# Replacements in a helical minibinder against a BlaI/MecI/CopY family regulator

The target is a BlaI/MecI/CopY family transcriptional regulator from Gammaproteobacteria: MVIIPMFNRQVKLSDLQLMVMKVLWEQGKLSVSEVHRLLNEQKELALTTVATLLKRMHEKGVVDFEKAGRQHLYFPLVSEEEVKTSMLSNILANLFDGNPTELVHHLVGQSEVDEEELGKIKAILSSEGATKEGGKGNE

The starting design is a 63-residue minibinder: SMRRFIRNLERARRAVARFRAVVRQMRRRRRNGEATPRTRREDRRDLLEALRNLLRALDELFS

Computed backbone of the complex, before any changes:
């Protein structure tokens, strides 16, 4: 266990969370054991680790569950587009100290960036690309 | 498929690392007085390319 958390350790848990989200987006509602089985095809994880992962994701509000007999069936509360936009926003905020206009300033001073590309970048930075319809920029 | 998703996660991670490296190099050159018209053009080109690759990697991850 790391006494001082590092971004790489939190990103690693985020990678596992993304794998869970992918499974749920593709399969719909799944029990802890079903998620565990699907993840273990690619990564060796204990069942308790998967249970804890889903509990944490529920606490964050990215998944919910419903009861089906004795099982809880988990399902996503967020879309792929919402997660993509959140990841990009976090990367840019961390690199530019929460002022994404600095990225625009670094790019605008030269003729190599055309207006269409700059418009796409500005839209992403303003979070307009965060909505489901922000996918217009997926071109 | 989960295998493709895992590969795309790794590609996205590398794209983030490359983007960070380009930003760090630009900032280092400014700080150290090493920015010239030539290196400024190169750094801006690298920044744009790294950003485009990052955006593409994220699109592929969620495709």
């Amino acid at each position: 266990m790391v006494i001082i958390p590092m971004f790489n350790r939190q990103v690693k848990l985020s990678d596992l969370q993304l794998m869970v989200m992918k499974v749920l987006w593709e399969q719909g509602k799944l029990s802890v054991s079903e998620v565990h089985r699907l993840l273990n095809e690619q990564k060796e994880l204990a069942l308790t680790t998967v249970a804890t992962l889903l509990k944490r994701m529920h606490e964050k509000g990215v998944v919910d569950f419903e009861k089906a007999g004795r099982q809880h069936l988990y399902f996503p509360l967020v879309s792929e587009e919402e997660v993509k936009t959140s990841m990009l926003s976090n990367i840019l905020a961390n690199l530019f100290d929460g002022n994404p206009t600095e990225l625009v300033h670094h790019l605008v001073g030269q003729s190599e960036v055309d207006e269409e590309e700059l418009g796409k970048i500005k839209a992403i930075l303003s979070s307009e690309g965060a909505t489901k319809e922000g996918g217009k920029g997926n071109e | 498929s989960m295998r493709r998703f895992i590969r795309n996660l790794e590609r996205a991670r590398r794209a983030v690392a490359r983007f960070r490296a380009v930003v760090r190099q630009m900032r280092r050159r400014r700080r150290n007085g090493e920015a010239t018209p030539r290196t400024r053009r190169e750094d801006r080109r690298d920044l744009l390319e790294a950003l485009r690759n990052l955006l593409r990697a994220l699109d592929e991850l969620f495709s």

The binder lays two helices across a mostly helical site. On the target, this site includes the stretch from Asp15 to Gln42, the helical residues from Glu80 to Leu95, and the region from Phe96 to Ile124. All structures and outcomes here are computed rather than measured, so real binding may differ.

Each step makes one or more replacements in the parent sequence, the best design up to that point, and is compared with it. Replaced residues always belong to the binder, and their contact partners to the target.

## Step 1. Positions 30, 44 and 62

The replacements are arginine 30 to tyrosine, arginine 44 to asparagine and phenylalanine 62 to tyrosine. Arg30, in the first helix, hydrogen bonds to target His106. In the second helix, Arg44 grazes His106, Gly109 and Gln110, while Phe62 sits against Trp25, Glu80, Val83, Lys84 and Met87.

The variant is far less likely to bind, by the model, and is dropped. It cannot be placed reliably on the target, so contacts offer no explanation and no single replacement can be blamed.

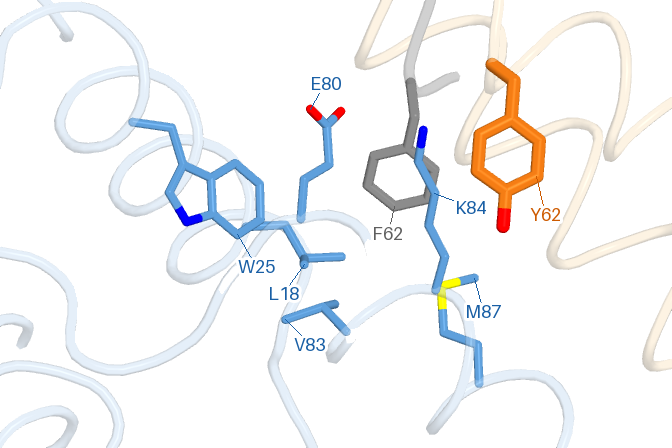
Phenylalanine 62 to tyrosine near target Trp25, Val83 and Met87, with the old side chain gray, the new one orange and target residues blue. These views use one predicted model apiece and draw its polar contacts as dashes; the text follows the consensus of the predictions, so the two can differ.

## Step 2. Position 51

Leucine 51 to arginine alters a second-helix residue that rests on target Ile121. The result is a much poorer predicted binder, and the parent sequence stays. The binder adopts a different pose, with Arg51 against Leu107. A long, charged side chain probably cannot be accommodated on the nonpolar patch that leucine occupies.

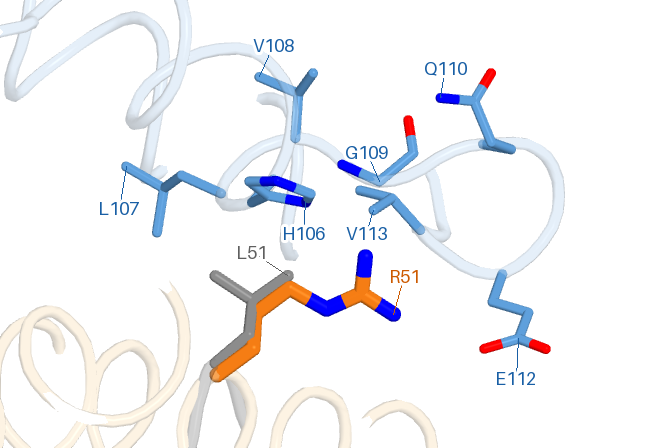
Leucine 51 to arginine near target His106, Leu107 and Val113, with the old binder laid onto the new pose.

## Step 3. Position 51

Leucine 51 to methionine changes the same neighbor of target Ile121. This is expected to reduce affinity and is not kept. Met51 touches both Leu103 and Ile121, but binder Leu47 loses its contact with Leu107. Being nonpolar is evidently not enough here, and leucine's compact, branched shape may fit better than a longer, flexible chain.

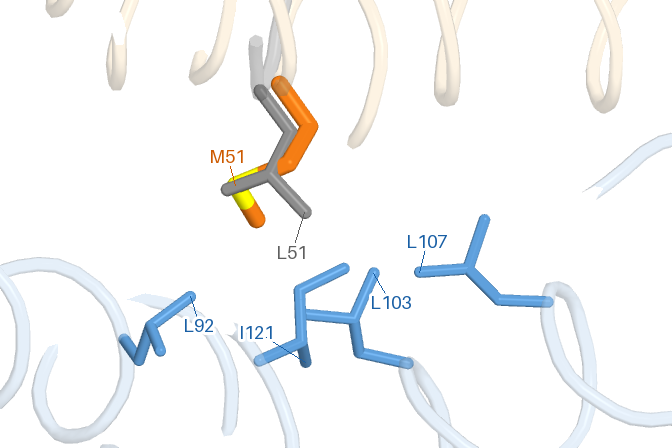
Leucine 51 to methionine among target Leu92, Leu103, Leu107 and Ile121.

## Step 4. Position 9

In the first helix, leucine 9 to methionine replaces a residue that only brushes target Asp15 and Leu18. The design is more likely to bind, by the model, and becomes the parent sequence. Met9 lies against Leu18 and Met19. Its extra reach probably closes a gap to this nonpolar surface.

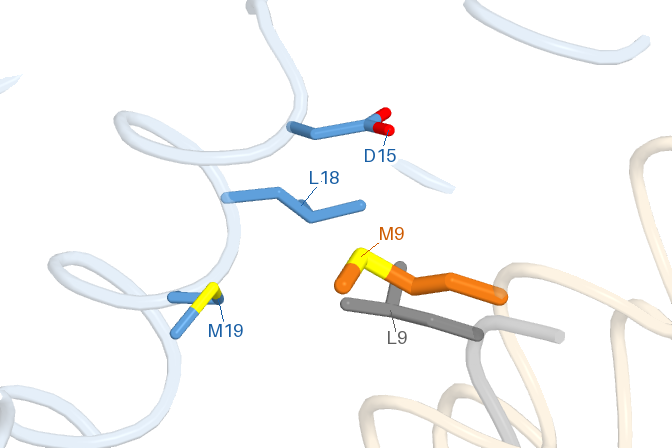
Leucine 9 to methionine beside target Asp15, Leu18 and Met19.

## Step 5. Positions 2, 27 and 30

This step combines methionine 2 to leucine, arginine 27 to lysine and arginine 30 to glutamate, all in the first helix. Met2 touches target Met19, Lys22 and Gln42. Arg27 hydrogen bonds to the Leu95 backbone and leans on Phe96, while Arg30 forms a salt bridge with Glu102 and a hydrogen bond with His106.

Together they give a better predicted binder, and all three are carried forward. Leu2 nestles against Met19, Val23, Leu39 and Gln42, and Lys27 preserves the Leu95 and Phe96 contacts. Glu30 has no lasting partner, and binder Met9 loses Met19. Better nonpolar packing at position 2 could outweigh these losses, but the replacements are not tested separately.

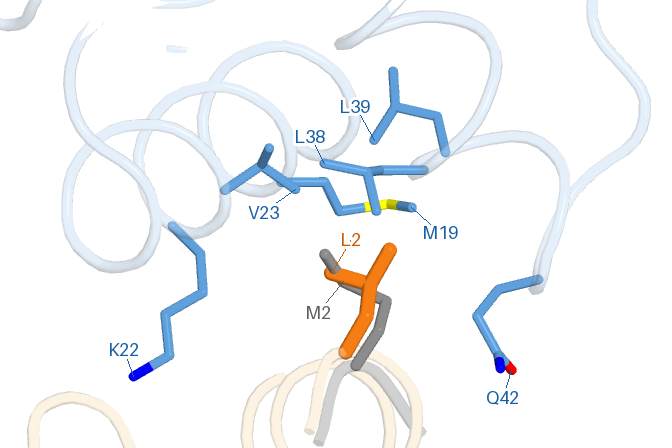
Methionine 2 to leucine among target Met19, Lys22, Val23, Leu39 and Gln42.

## Step 6. Positions 26, 27 and 52

The replacements are methionine 26 to phenylalanine, lysine 27 to alanine and arginine 52 to isoleucine. Met26 touches target His106, and Lys27 engages the Leu95 backbone and Phe96. Arg52, in the second helix, hydrogen bonds to the Glu112 backbone and forms a salt bridge with Glu117.

The combination is expected to reduce affinity sharply and is discarded. Phe26 still meets His106, but neither Ala27 nor Ile52 holds a steady contact. The lost interactions may matter, although each replacement's share is unknown.

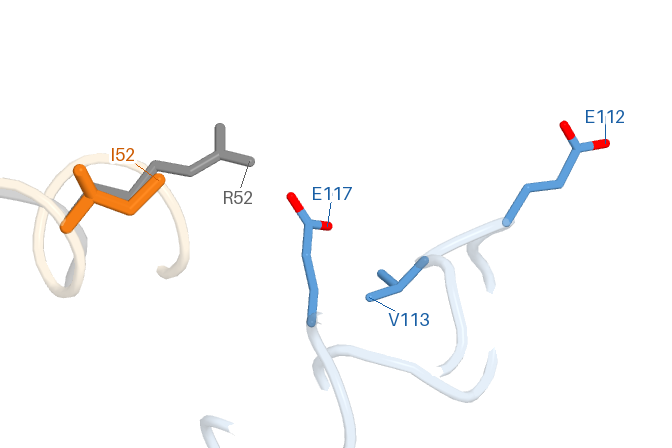
Arginine 52 to isoleucine near target Glu112, Val113 and Glu117.

## Step 7. Position 52

Arginine 52 to glutamine changes only the partner of target Glu112 and Glu117. Predicted binding is about the same, and the parent sequence is retained. Gln52 makes no persistent contact, and binder Leu48 loses Glu112 and Val113, while binder Arg44 gains Leu107. The salt bridge thus seems dispensable, and its loss alone is unlikely to explain step 6.

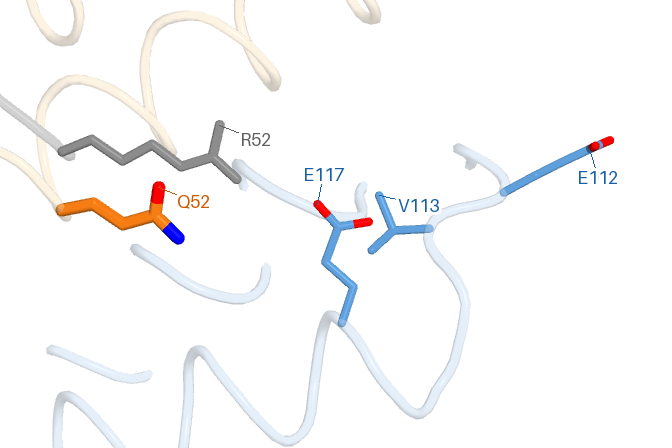
Arginine 52 to glutamine near target Glu112, Val113 and Glu117.

## Step 8. Position 13

Arginine 13 to glutamate reverses the charge of a first-helix residue that forms a salt bridge with target Asp15. The variant is about as likely to bind, by the model, and Arg13 stays. Glu13 now puts a negative charge close to Asp15. Water may screen this pair enough that neither attraction nor repulsion counts for much.

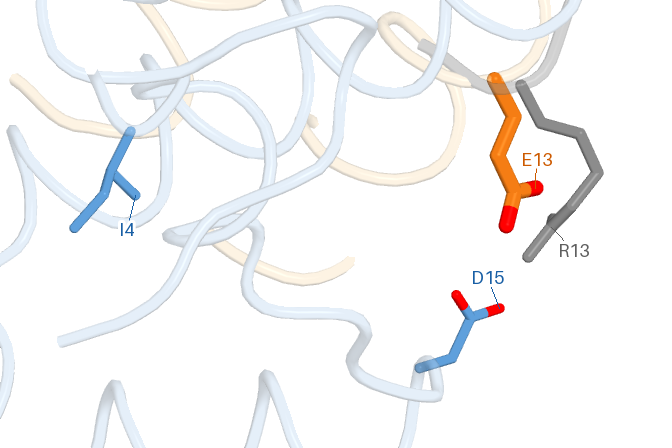
Arginine 13 to glutamate near target Ile4 and Asp15.

## Step 9. Position 2

Leucine 2 to glycine removes the side chain lying against target Met19, Val23, Leu39 and Gln42. This makes a far poorer predicted binder, which is set aside. Gly2 scarcely reaches Gln42, and binder Ile6 loses Met19 and Gln42. New backbone hydrogen bonds from the binder's C-terminal end to Lys22 do not compensate. Leucine probably anchors the start of the helix, which flexible glycine may also fray.

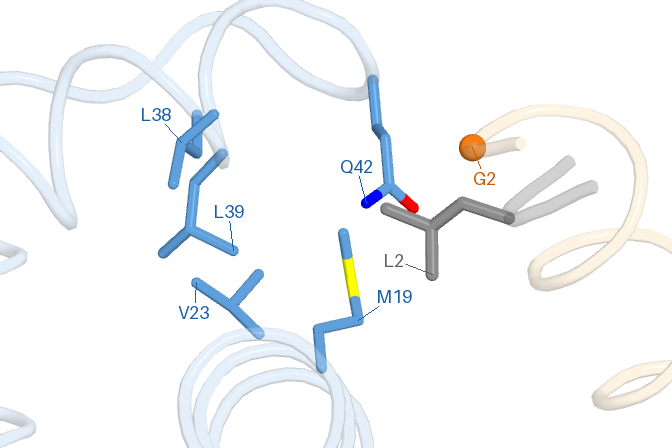
Leucine 2 to glycine beside target Met19, Val23, Leu39 and Gln42.

## Step 10. Positions 13, 45 and 47

Here the replacements are arginine 13 to tyrosine, arginine 45 to methionine and leucine 47 to phenylalanine. Arg13 pairs with target Asp15. In the second helix, Arg45 skims Gln110, and Leu47 fits against Leu103, His106 and Leu107.

By the model, binding becomes much less likely, so none is kept. Tyr13 hydrogen bonds to Asp15, Met45 has no stable partner, and Phe47 retains only Leu107. Binder Lys27 also loses Phe96. An ill-fitting ring at position 47 is a plausible cause, though it is not isolated.

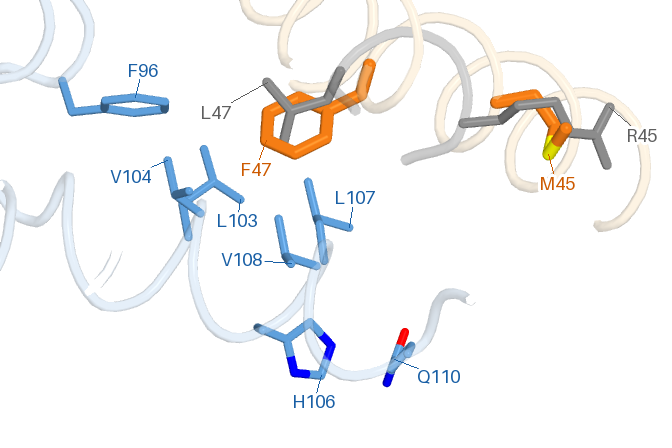
Leucine 47 to phenylalanine and arginine 45 to methionine near target Leu103, His106, Leu107 and Gln110.

## Step 11. Position 58

Late in the second helix, leucine 58 to phenylalanine enlarges a residue touching target Lys84 and Leu88. The replacement is expected to enhance affinity and enters the parent sequence. Phe58 keeps both contacts and extends to Met87 and Ile91, suggesting that the ring fills nonpolar space left open by leucine. Elsewhere, binder Lys27 gains a salt bridge with Asp97, while binder Leu47 loses Leu107.

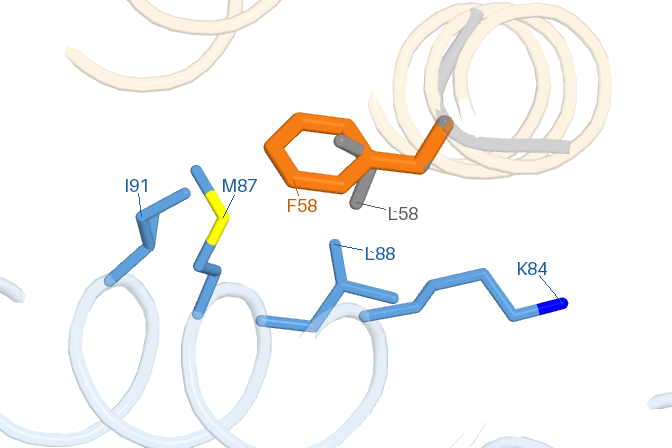
Leucine 58 to phenylalanine against target Lys84, Met87, Leu88 and Ile91.

## Step 12. Positions 2, 16 and 44

This step joins leucine 2 to alanine, valine 16 to isoleucine and arginine 44 to leucine. Leu2 covers target Met19, Val23, Leu39 and Gln42, Val16 touches Ile91, and Arg44 touches Gln110.

A poorer predicted binder results, and the parent sequence stands. Ile16 keeps Ile91 and Leu44 adds His106, but Ala2 reaches only Gln42. Lost packing at position 2 would agree with step 9, though the other replacements may contribute.

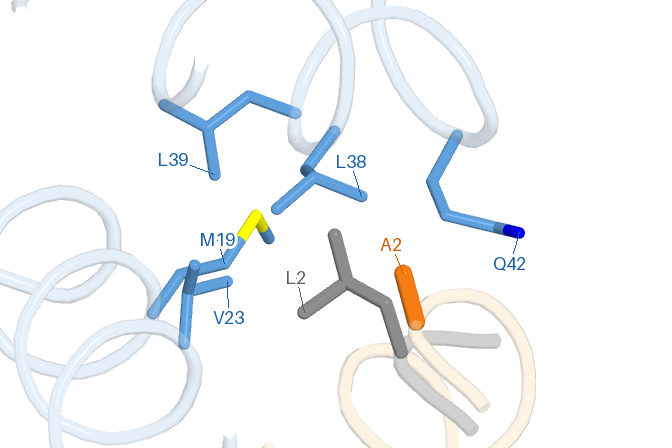
Leucine 2 to alanine beside target Met19, Val23, Leu39 and Gln42.

## Step 13. Position 62

Phenylalanine 62 to aspartate replaces the ring nestled among target Leu18, Trp25, Glu80, Val83, Lys84 and Met87. The design is far less likely to bind, by the model, and is not pursued. Asp62 forms a salt bridge with Lys84, while binder Asp59 loses its own. It also gives up the nonpolar contacts and lies near the negative Glu80 and Glu81. An emptied pocket and charge repulsion probably both contribute.

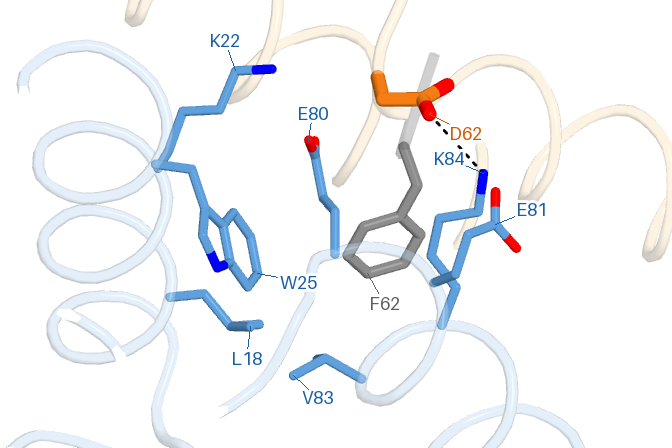
Phenylalanine 62 to aspartate near target Trp25, Glu80, Glu81 and Lys84.

## Step 14. Position 54

Leucine 54 to tyrosine alters a second-helix residue resting on target Leu88. A large reduction in affinity is expected, so Leu54 remains. Tyr54 touches Ile91 instead, and in the binder's first helix Phe19 loses Leu92 while Arg20 and Val23 lose Leu95. The bulky ring may push that helix away from the target.

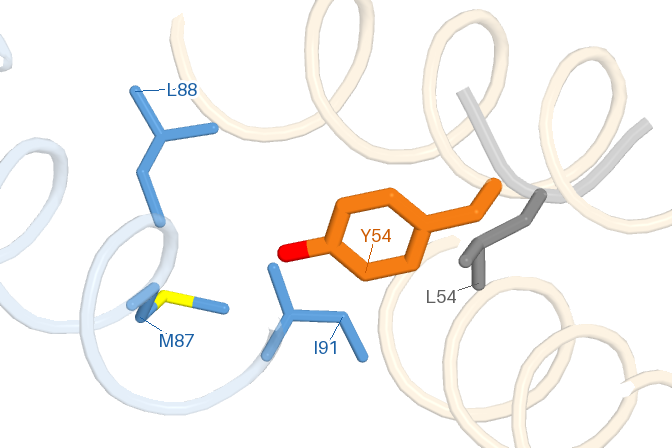
Leucine 54 to tyrosine beside target Met87, Leu88 and Ile91.

## Step 15. Position 62

Phenylalanine 62 to tyrosine, now made alone, adds a hydroxyl to the ring lying against target Leu18, Trp25, Glu80, Val83, Lys84 and Met87. The variant is a poorer predicted binder and is dropped. Tyr62 keeps the other contacts but loses Leu18 and Met87. As with aspartate, a polar group seems to suit this pocket badly, though retaining the ring probably limits the cost.

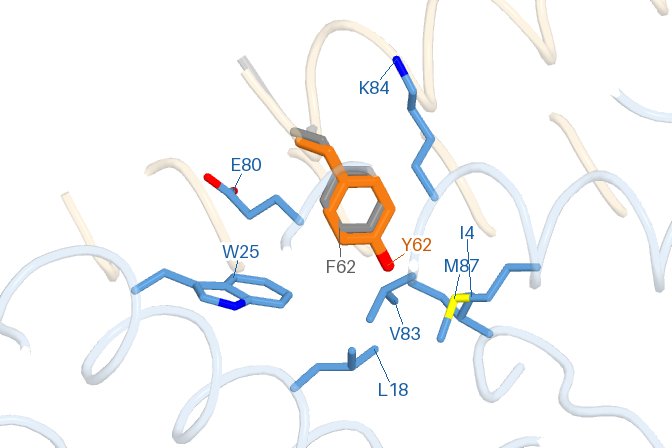
Phenylalanine 62 to tyrosine among target Leu18, Trp25, Val83 and Met87.

## Step 16. Position 20

Arginine 20 to glutamine changes a first-helix residue leaning on target Leu95. Expected affinity is essentially unchanged, and the parent sequence is kept. Gln20 also touches Leu95, so the contact probably relies on the side chain's carbon stem and not its charge.

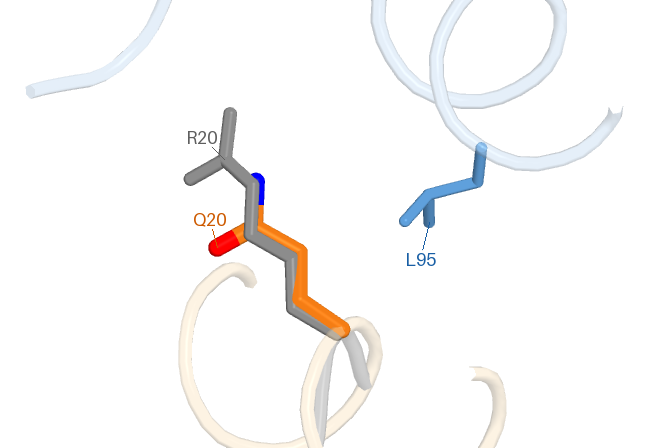
Arginine 20 to glutamine beside target Leu95.

## The final design

The best design comes from step 11 and carries Leu2, Met9, Lys27, Glu30 and Phe58. It is a far better predicted binder than the starting design, and its interface is modelled with confidence.

Its sequence is: SLRRFIRNMERARRAVARFRAVVRQMKRRERNGEATPRTRREDRRDLLEALRNLLRAFDELFS

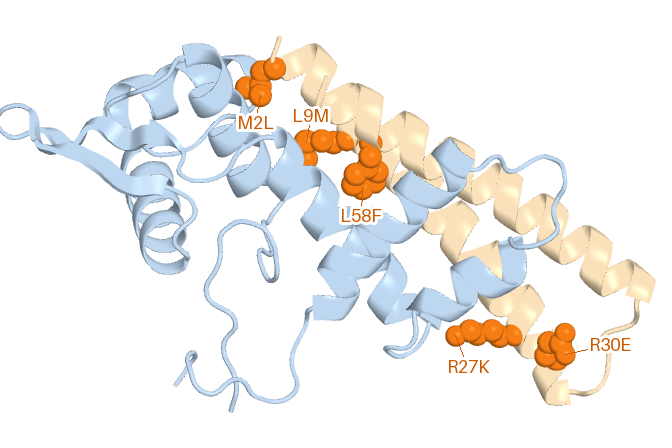
The whole final complex, with the target pale blue, the binder pale orange and side chains that differ from the start as orange spheres.

## What this target wants from a binder

The predictions favor well-fitted nonpolar side chains at both ends of the binder and along its second helix. Position 2 needs enough bulk to cover target Met19, Val23 and Leu39, as leucine does. Methionine is preferred to leucine at position 9, although in the final complex it touches Asp15 rather than Leu18 and Met19. Phenylalanine suits position 58, against Met87, Leu88 and Ile91, and position 62, against Leu18, Trp25, Val83 and Met87.

Leucine is the best residue tried at position 51, facing target Leu103 and Ile121, and at position 54, facing Leu88. Keeping binder Leu47, and a long basic residue at position 27, also looks prudent, although that evidence comes only from combined replacements.

The predictions disfavor glycine at position 2, arginine or methionine at 51, tyrosine at 54, and aspartate or tyrosine at 62. The charges at binder positions 13, 20 and 52 appear to matter little, even where they form salt bridges.